# Side-chain swaps in a minibinder against an MBL fold metallo-hydrolase

The target is an MBL fold metallo-hydrolase from Thermoproteota.

Target sequence: MPKYFLRFVLGVLDTNTYLVYDSDSLDAVVIDVGGDPSEVLDWVRRLDLRVHAVLATHGHFDHVLGAGAVRRALGVPLYMHRDDVQVAEETLSWYSRAFGGDVGKLEVDYALAGDCTLRFGSLELHVIHTTGHTPGSVSIYVPDLQALFSGDTLFAGTVGRTDLPGGSERALAESIRKIFRTLPLDTYVHPGHGPSTTLRRELRANPFVEDALAEGAGAQDLEKP

Starting binder sequence: MSDKEKTEKLTGLMLQELNYLYENGLISKKEVVEKLEEFIKALENGDVEKMKRLVKKLMFGID

Folding the sequences together gives this model.
């Protein structure tokens, strides 16, 4: 299969930045640029990739710090869910004040409204609105890779925190149920931080997933006498 | 990024996170002191990787 991805661990928080591409057509996208994108751009050039877009799974600063730089360097649009545009503005503003850097204003070219399919040449991306960590959190499923780029919704062994502004524990639990309801268990999970996993492994061993799935089933069962 | 720059950013992130958690009643004063002491020991030893692990554990719940 000619679809691949490269992972770059960028920024001080070790954000997983993904370059997803087709080796035959050279179509590519970049997901979650967490810091200085120099190495990502070097690989785009070395592989002669045709990058169509930069996508952010959510608006926290550590997933968008380098998105503007890639957007400008490659002349490509930035995609983000509309409910996180303000999250990006606020968290980048905080980062700039805290560390004195000018990260510039982030320009979002396409503000997504919900679940959708994006097609970039040969690449097909299924965007799933998986709110809870942030209001505009999305997970991006790439069928040809059988892979979910989950951002900070689902990690190996845990799930995204929900205590920050705009977070919701209830929404996160529903998003976890949505992922497991709609995707095969053999799906690879490539999170915003930490190691890759599979939905099958997380179903078996992730206590937060166990609780979310049990809660949905139990709530409906408890309505019956 | 140099170790000096990483140290500065990790320190700022640690302090911001602890302050946020404390102000919102998500950790106790005792917990703040314990986490700060652990971070300061890493800082004094120049252990940038330990500082990063402590920040990531606090912010993401991952090791």
């Amino acid at each position: 299969m000619p679809k691949y991805f490269l992972r770059f661990v960028l920024g001080v928080l070790d954000t997983n930045t993904y370059l997803v591409y087709d080796s035959d057509s050279l179509d590519a996208v970049v997901i979650d640029v967490g810091g200085d994108p120099s190495e990502v751009l070097d690989w785009v050039r070395r592989l002669d990739l045709r990058v169509h877009a930069v996508l952010a799974t959510h608006g926290h600063f550590d997933h968008v710090l380098g998105a503007g730089a890639v957007r400008r360097a490659l002349g490509v649009p930035l995609y983000m869910h509309r409910d996180d545009v303000q999250v990006a503005e606020e968290t980048l503003s905080w980062y700039s004040r805290a560390f004195g850097g000018d990260v510039g204003k982030l320009e979002v070219d396409y503000a997504l409204a919900g679940d959708c399919t994006l097609r970039f040449g040969s690449l097909e991306l299924h965007v799933i609105h998986t709110t809870g960590h942030t209001p505009g959190s999305v997970s991006i499923y790439v069928p040809d890779l059988q892979a979910l780029f989950s951002g900070d919704t689902l990690f190996a062994g845990t799930v995204g925190r929900t205590d920050l502004p705009g977070g919701s524990e209830r929404a996160l639990a529903e998003s976890i149920r949505k992922i497991f309801r709609t995707l095969p268990l053999d799906t690879y999970v490539h999170p915003g931080h930490g190691p890759s996993t599979t939905l099958r492994r997380e179903l078996r061993a992730n206590p937060f997933v166990e609780d979310a799935l049990a809660e949905g089933a139990g709530a409906q069962d408890l309505e019956k006498p | 990024m140099s170790d000096k720059e990483k140290t500065e950013k990790l320190t700022g992130l640690m302090l911001q996170e602890l302050n946020y958690l404390y102000e919102n009643g998500l950790i106790s004063k005792k917990e703040v002191v314990e986490k700060l002491e652990e971070f300061i020991k890493a800082l004094e030893n120049g252990d940038v990787e330990k500082m990063k692990r402590l920040v990531k554990k606090l912010m993401f719940g991952i090791d």

Nothing here is measured: every structure and every effect on binding is a computed prediction.

## K to Q at position 9

With K to Q at position 9, the binder's predicted grip on the target is tighter than before. In the binder's first helix, K9 rests against target V12 and F99 and hydrogen-bonds to Y95. Glutamine keeps these contacts and also packs against Y95, suggesting that a neutral amide suits this largely nonpolar patch better than a charge. This variant becomes the reference, the design on which swaps are made until a better one replaces it.

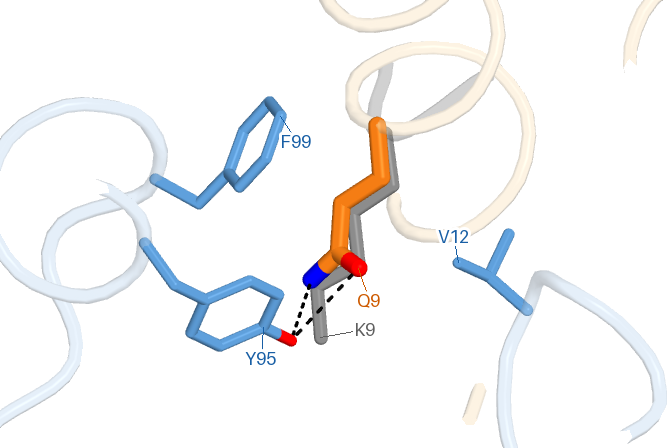
K to Q at position 9, with the old side chain gray, the new one orange, and target V12, Y95 and F99 blue. These views use one predicted model apiece and draw its polar contacts as dashes; the discussion ignores those that don't recur across predictions.

## V to A at position 55, L to Y at 58, I to L at 62

Compared with the reference, these swaps produce much looser predicted binding. Binder positions 55 and 58 lose their glancing contacts with target L13 and R161, while L62 still meets target F155 and H193. Binder K52 loses its salt bridge to target D14, although binder K6 gains one. No single swap can be blamed.

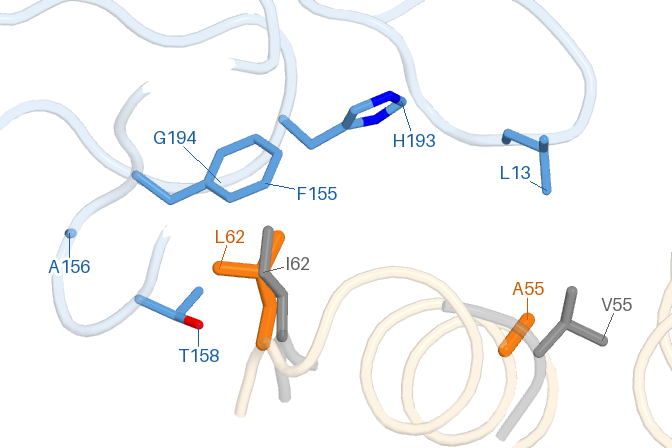
I to L at position 62 and V to A at 55, near target L13, F155 and H193.

## Q to F at position 9

Set against the reference, the variant with Q to F at position 9 is predicted to bind more weakly. The ring reaches target F61 but cannot hydrogen-bond to Y95. Binder L13 also loses contact with F61, and binder M59 loses its backbone hydrogen bond to target R161. The extra bulk may disturb more than it adds.

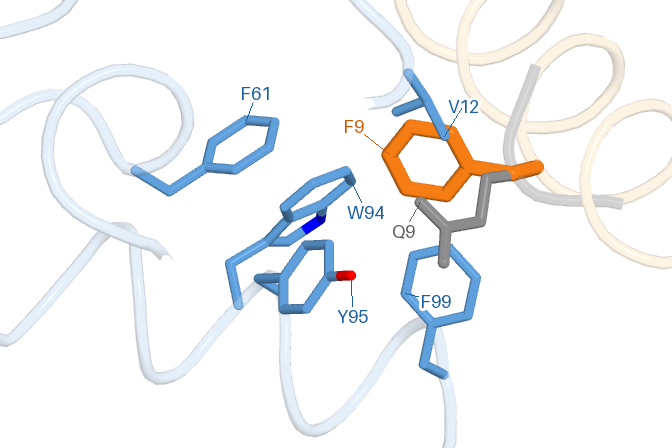
Q to F at position 9, among target V12, F61, Y95 and F99.

## Q to D at position 9, L to Y at 10, K to R at 56

For this binder, the combination greatly hinders modelled binding. Binder D9 retains only target F99, giving up V12 and Y95. Binder Y10 and R56 gain hydrogen bonds to the target backbone, and R56 another to target H193, but the salt bridge from position 56 to target D14 disappears. The new bonds apparently do not offset the losses.

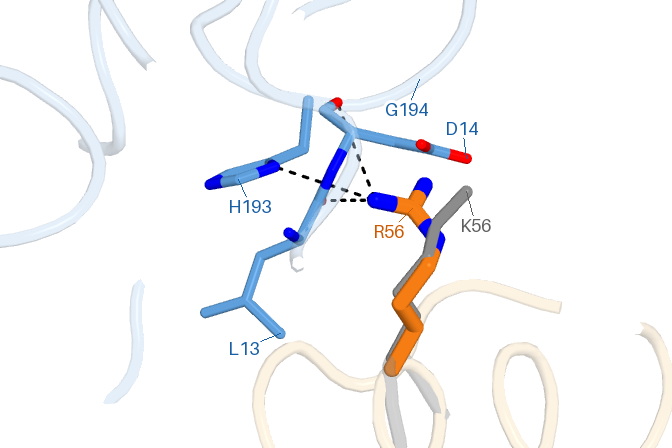
K to R at position 56, beside target L13, D14 and H193.

## L to Y at position 10, M to Q at 59, F to R at 60

Predicted affinity after these swaps is sharply reduced. In the reference, binder L10 touches target V12, while binder M59 and F60 cover target L13. Making the latter pair polar plausibly spoils that hydrophobic contact, but the variant cannot be placed reliably on the target, so its contacts are unknown.

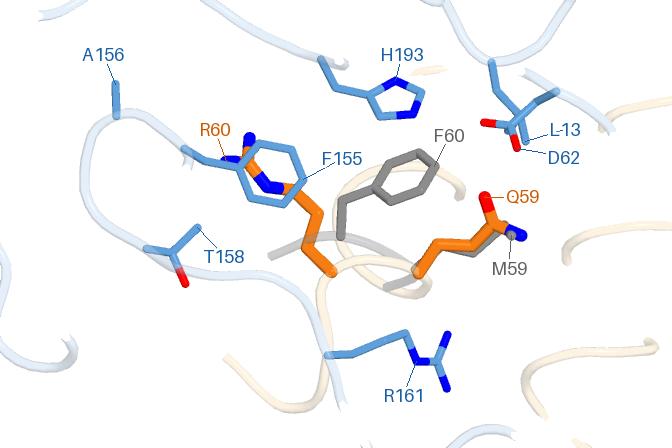
F to R at position 60 and M to Q at 59, laid onto the reference pose near target L13, R161 and H193.

## E to L at position 17

With E to L at position 17, the expected grip is far looser. Leucine cannot form the salt bridge that binder E17 makes with target R161, and lies against target W94 instead. The binder shifts, and its Y20 loses a hydrogen bond to the backbone of target D163. The charge pair probably helps hold the helix in place.

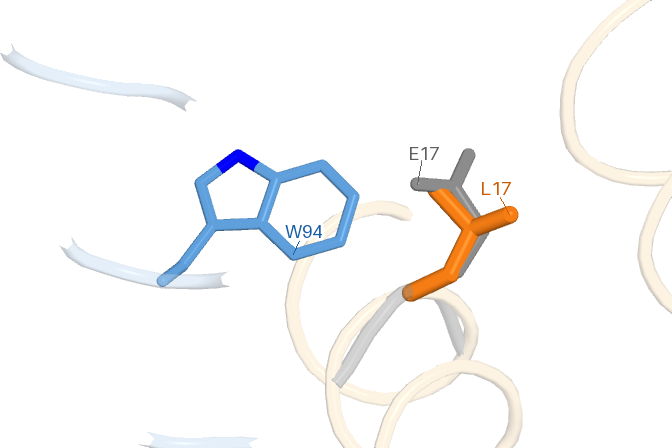
E to L at position 17 beside target W94, with the old binder laid onto the new pose.

## Q to R at position 9

Swapping Q to R at position 9 produces looser computed binding than the reference. Arginine keeps the same contacts with target V12, Y95 and F99, hydrogen bond included, so contacts do not explain the result. Taken with the original lysine, it suggests that this patch disfavors a long, positive side chain.

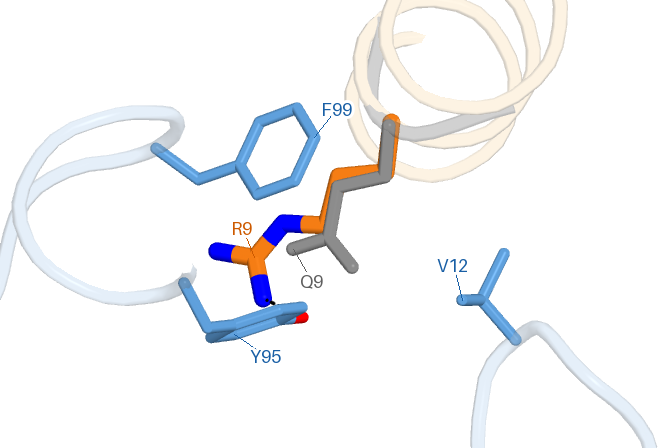
Q to R at position 9, with target V12, Y95 and F99.

## I to V at position 62

The variant with I to V at position 62 is predicted to bind more weakly than the reference. Both residues sit against target F155 and H193 from the binder's terminal loop. The unchanged partners offer no explanation, though the smaller valine may fill the space less well.

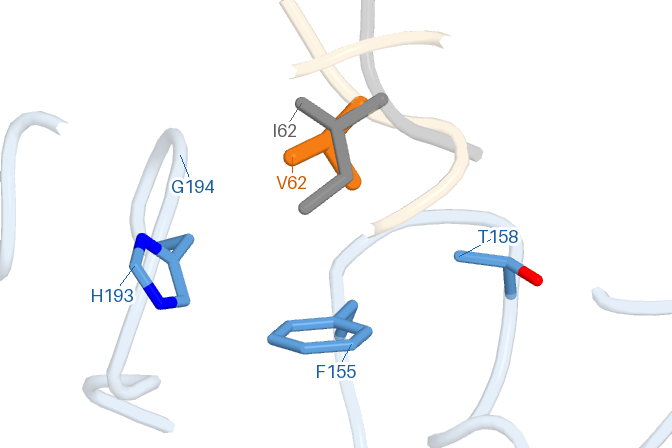
I to V at position 62, near target F155 and H193.

## M to I at position 1, Y to K at 20, F to L at 60

Together, these swaps strongly hinder predicted binding. Binder position 1 has no lasting target contact either way. Binder Y20 lies on target D163 and L164 and hydrogen-bonds to the D163 backbone, whereas lysine only grazes L164. Binder L60 keeps target H193 but loses target L13. The loss of either aromatic ring could be responsible.

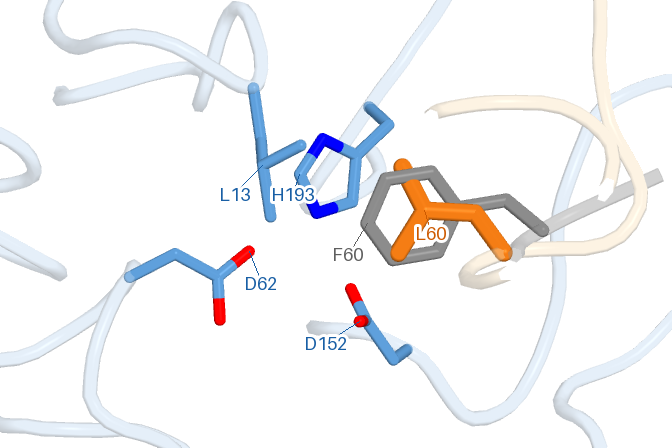
F to L at position 60, with target L13, D62, D152 and H193.

## E to V at position 8, E to K at 23, K to R at 52

Predicted affinity after these swaps is improved. Binder position 8 still only brushes target F99, and position 23 makes no stable contact. In the third helix, binder R52 preserves the salt bridge to target D14, adds hydrogen bonds to the backbone of target G11 and V12, and packs against V12.

Arginine's branched tip can serve several acceptors at once, making it the likeliest contributor, although it is not tested alone against lysine. All three swaps carry forward in the new reference.

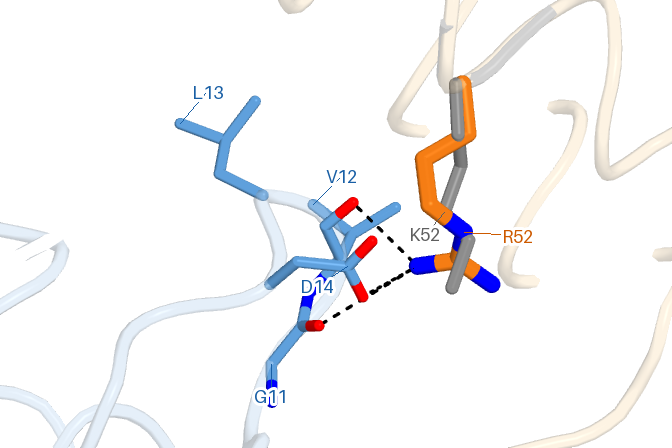
K to R at position 52, beside target G11, V12 and D14.

## K to F at position 56

With K to F at position 56, the modelled grip is far looser. The ring contacts target L13, D14 and H193 but cannot replace lysine's salt bridge to D14. Binder R52 also loses its hydrogen bonds to the target backbone. Packing seems a poor substitute for this polar network.

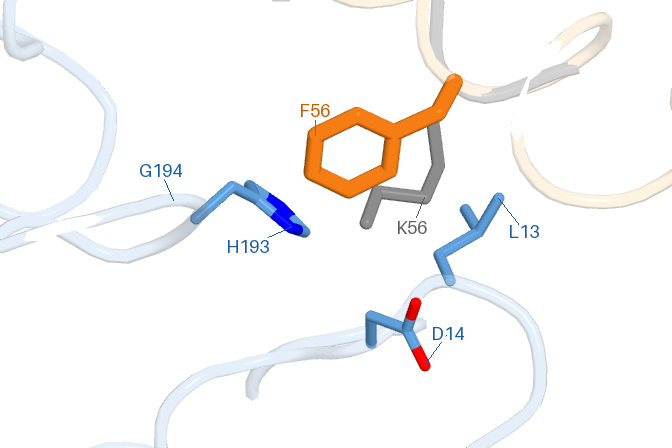
K to F at position 56, among target L13, D14 and H193.

## R to D at position 52

Relative to the reference, R to D at position 52 produces much looser predicted binding. Arginine's salt bridge and hydrogen bonds vanish, and a negative charge now sits near target D14. Repulsion probably compounds the loss, despite a new bridge from binder K6 to D14.

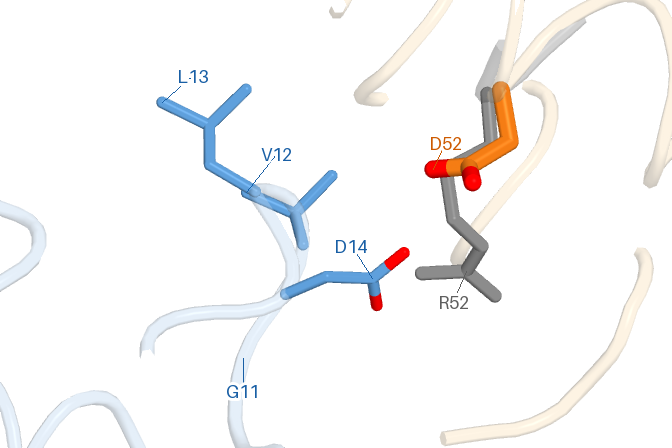
R to D at position 52, near target G11, V12 and D14.

## G to L at position 12, V to I at 55, M to W at 59

This variant is predicted to bind far more weakly than the reference. Binder L12 gains packing against target F99, and binder I55 still only skims target L13. Binder W59 keeps target L13 but loses the backbone hydrogen bond to target R161. Binder Q9 and L13 also lose some packing, so the combined bulk may keep the helices from seating well.

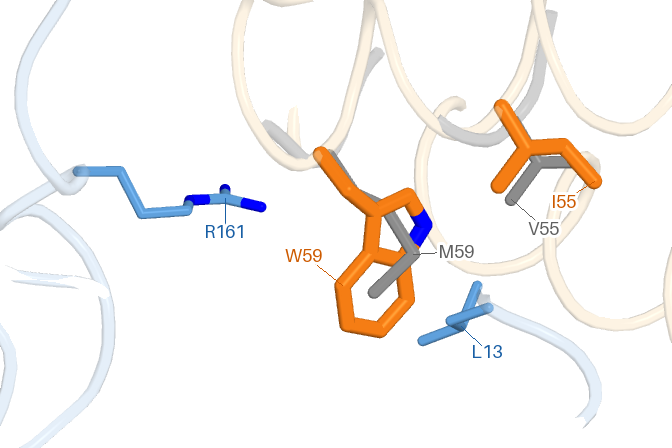
M to W at position 59 and V to I at 55, with target L13 and R161.

## K to H at position 56

For this binder, K to H at position 56 hinders predicted binding. Histidine hydrogen-bonds to target H193 and the backbone of target L13. Yet, as with phenylalanine, this position's bridge to target D14 is lost, along with binder R52's bonds to the target backbone. Lysine may therefore support its neighbor as well as pairing with D14.

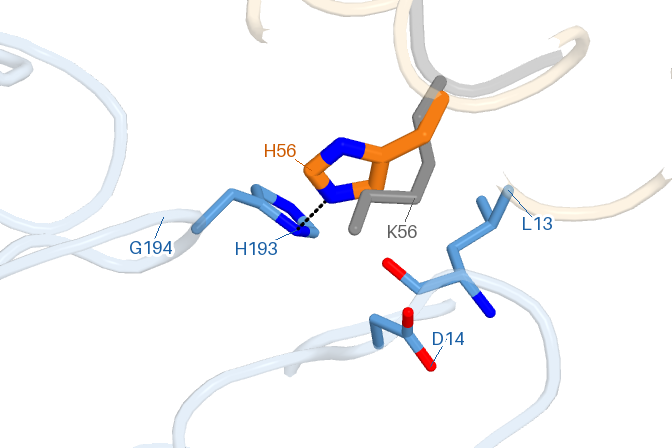
K to H at position 56, beside target L13, D14 and H193.

## R to I at position 52

Computed affinity after R to I at position 52 is reduced. Isoleucine touches target D14 but offers neither a salt bridge nor side-chain hydrogen bonds. The penalty is smaller than with aspartate, consistent with losing an attraction without adding repulsion.

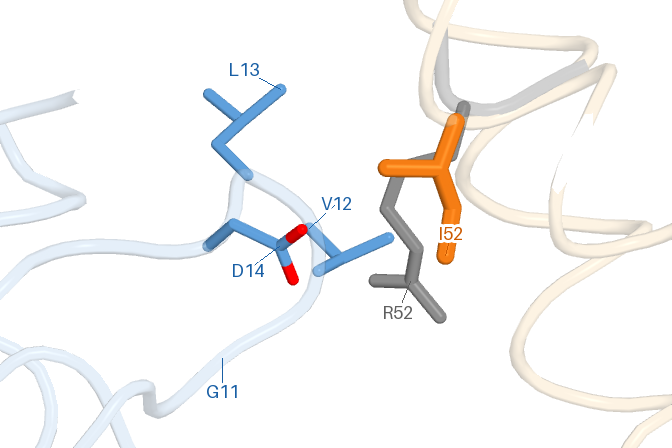
R to I at position 52, with target G11, V12 and D14.

## Q to L at position 9, L to Q at 26, M to V at 59

This variant's predicted grip is far looser than before. Binder L9 keeps its packing but has no hydrogen bond to target Y95. Binder V59 retains the backbone bond to target R161 but no longer reaches target L13. Either loss may outweigh the hydrogen bond that binder Q26 gains with target D163.

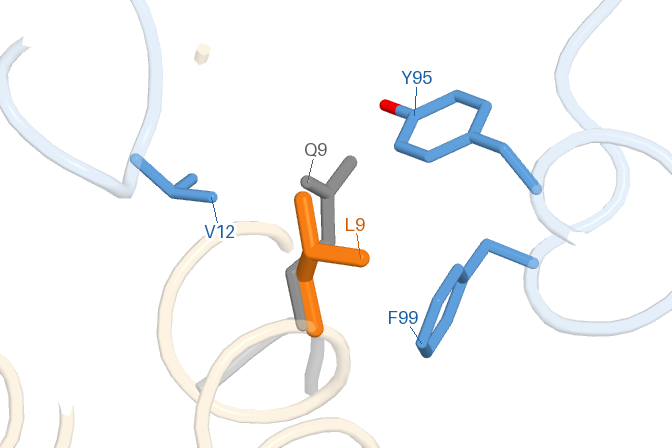
Q to L at position 9, among target V12, Y95 and F99.

## What this target wants from a binder

The best design carries E to V at position 8, K to Q at 9, E to K at 23 and K to R at 52. It is predicted to bind more tightly than the start, with a confidently modelled interface.

Final binder sequence: MSDKEKTVQLTGLMLQELNYLYKNGLISKKEVVEKLEEFIKALENGDVEKMRRLVKKLMFGID

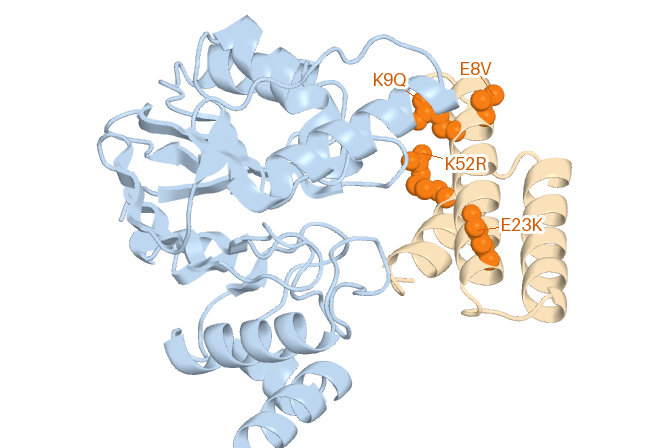
The final complex, with the target pale blue, the binder pale orange and the side chains that differ from the start as orange spheres.

The predictions favor complementary charges at the target's loops: binder R52 and K56 at target D14, and binder E17 at target R161. At binder position 9 they favor neutral glutamine, which both packs against and hydrogen-bonds to target Y95. At 62 they prefer isoleucine to valine.

The modelled interface also rests on hydrophobic binder L13 among target L13, F61, W94 and F99, on binder M59 and F60 over target L13, and on aromatic binder Y20 at target D163 and L164. Support for these is less direct, since binder L13 is never varied and the others change only in combinations.

The predictions disfavor an acid near target D14, uncharged replacements for the salt-bridging residues, and a phenyl ring or positive charge at binder position 9. New contacts seldom appear to repay the loss of an established polar one.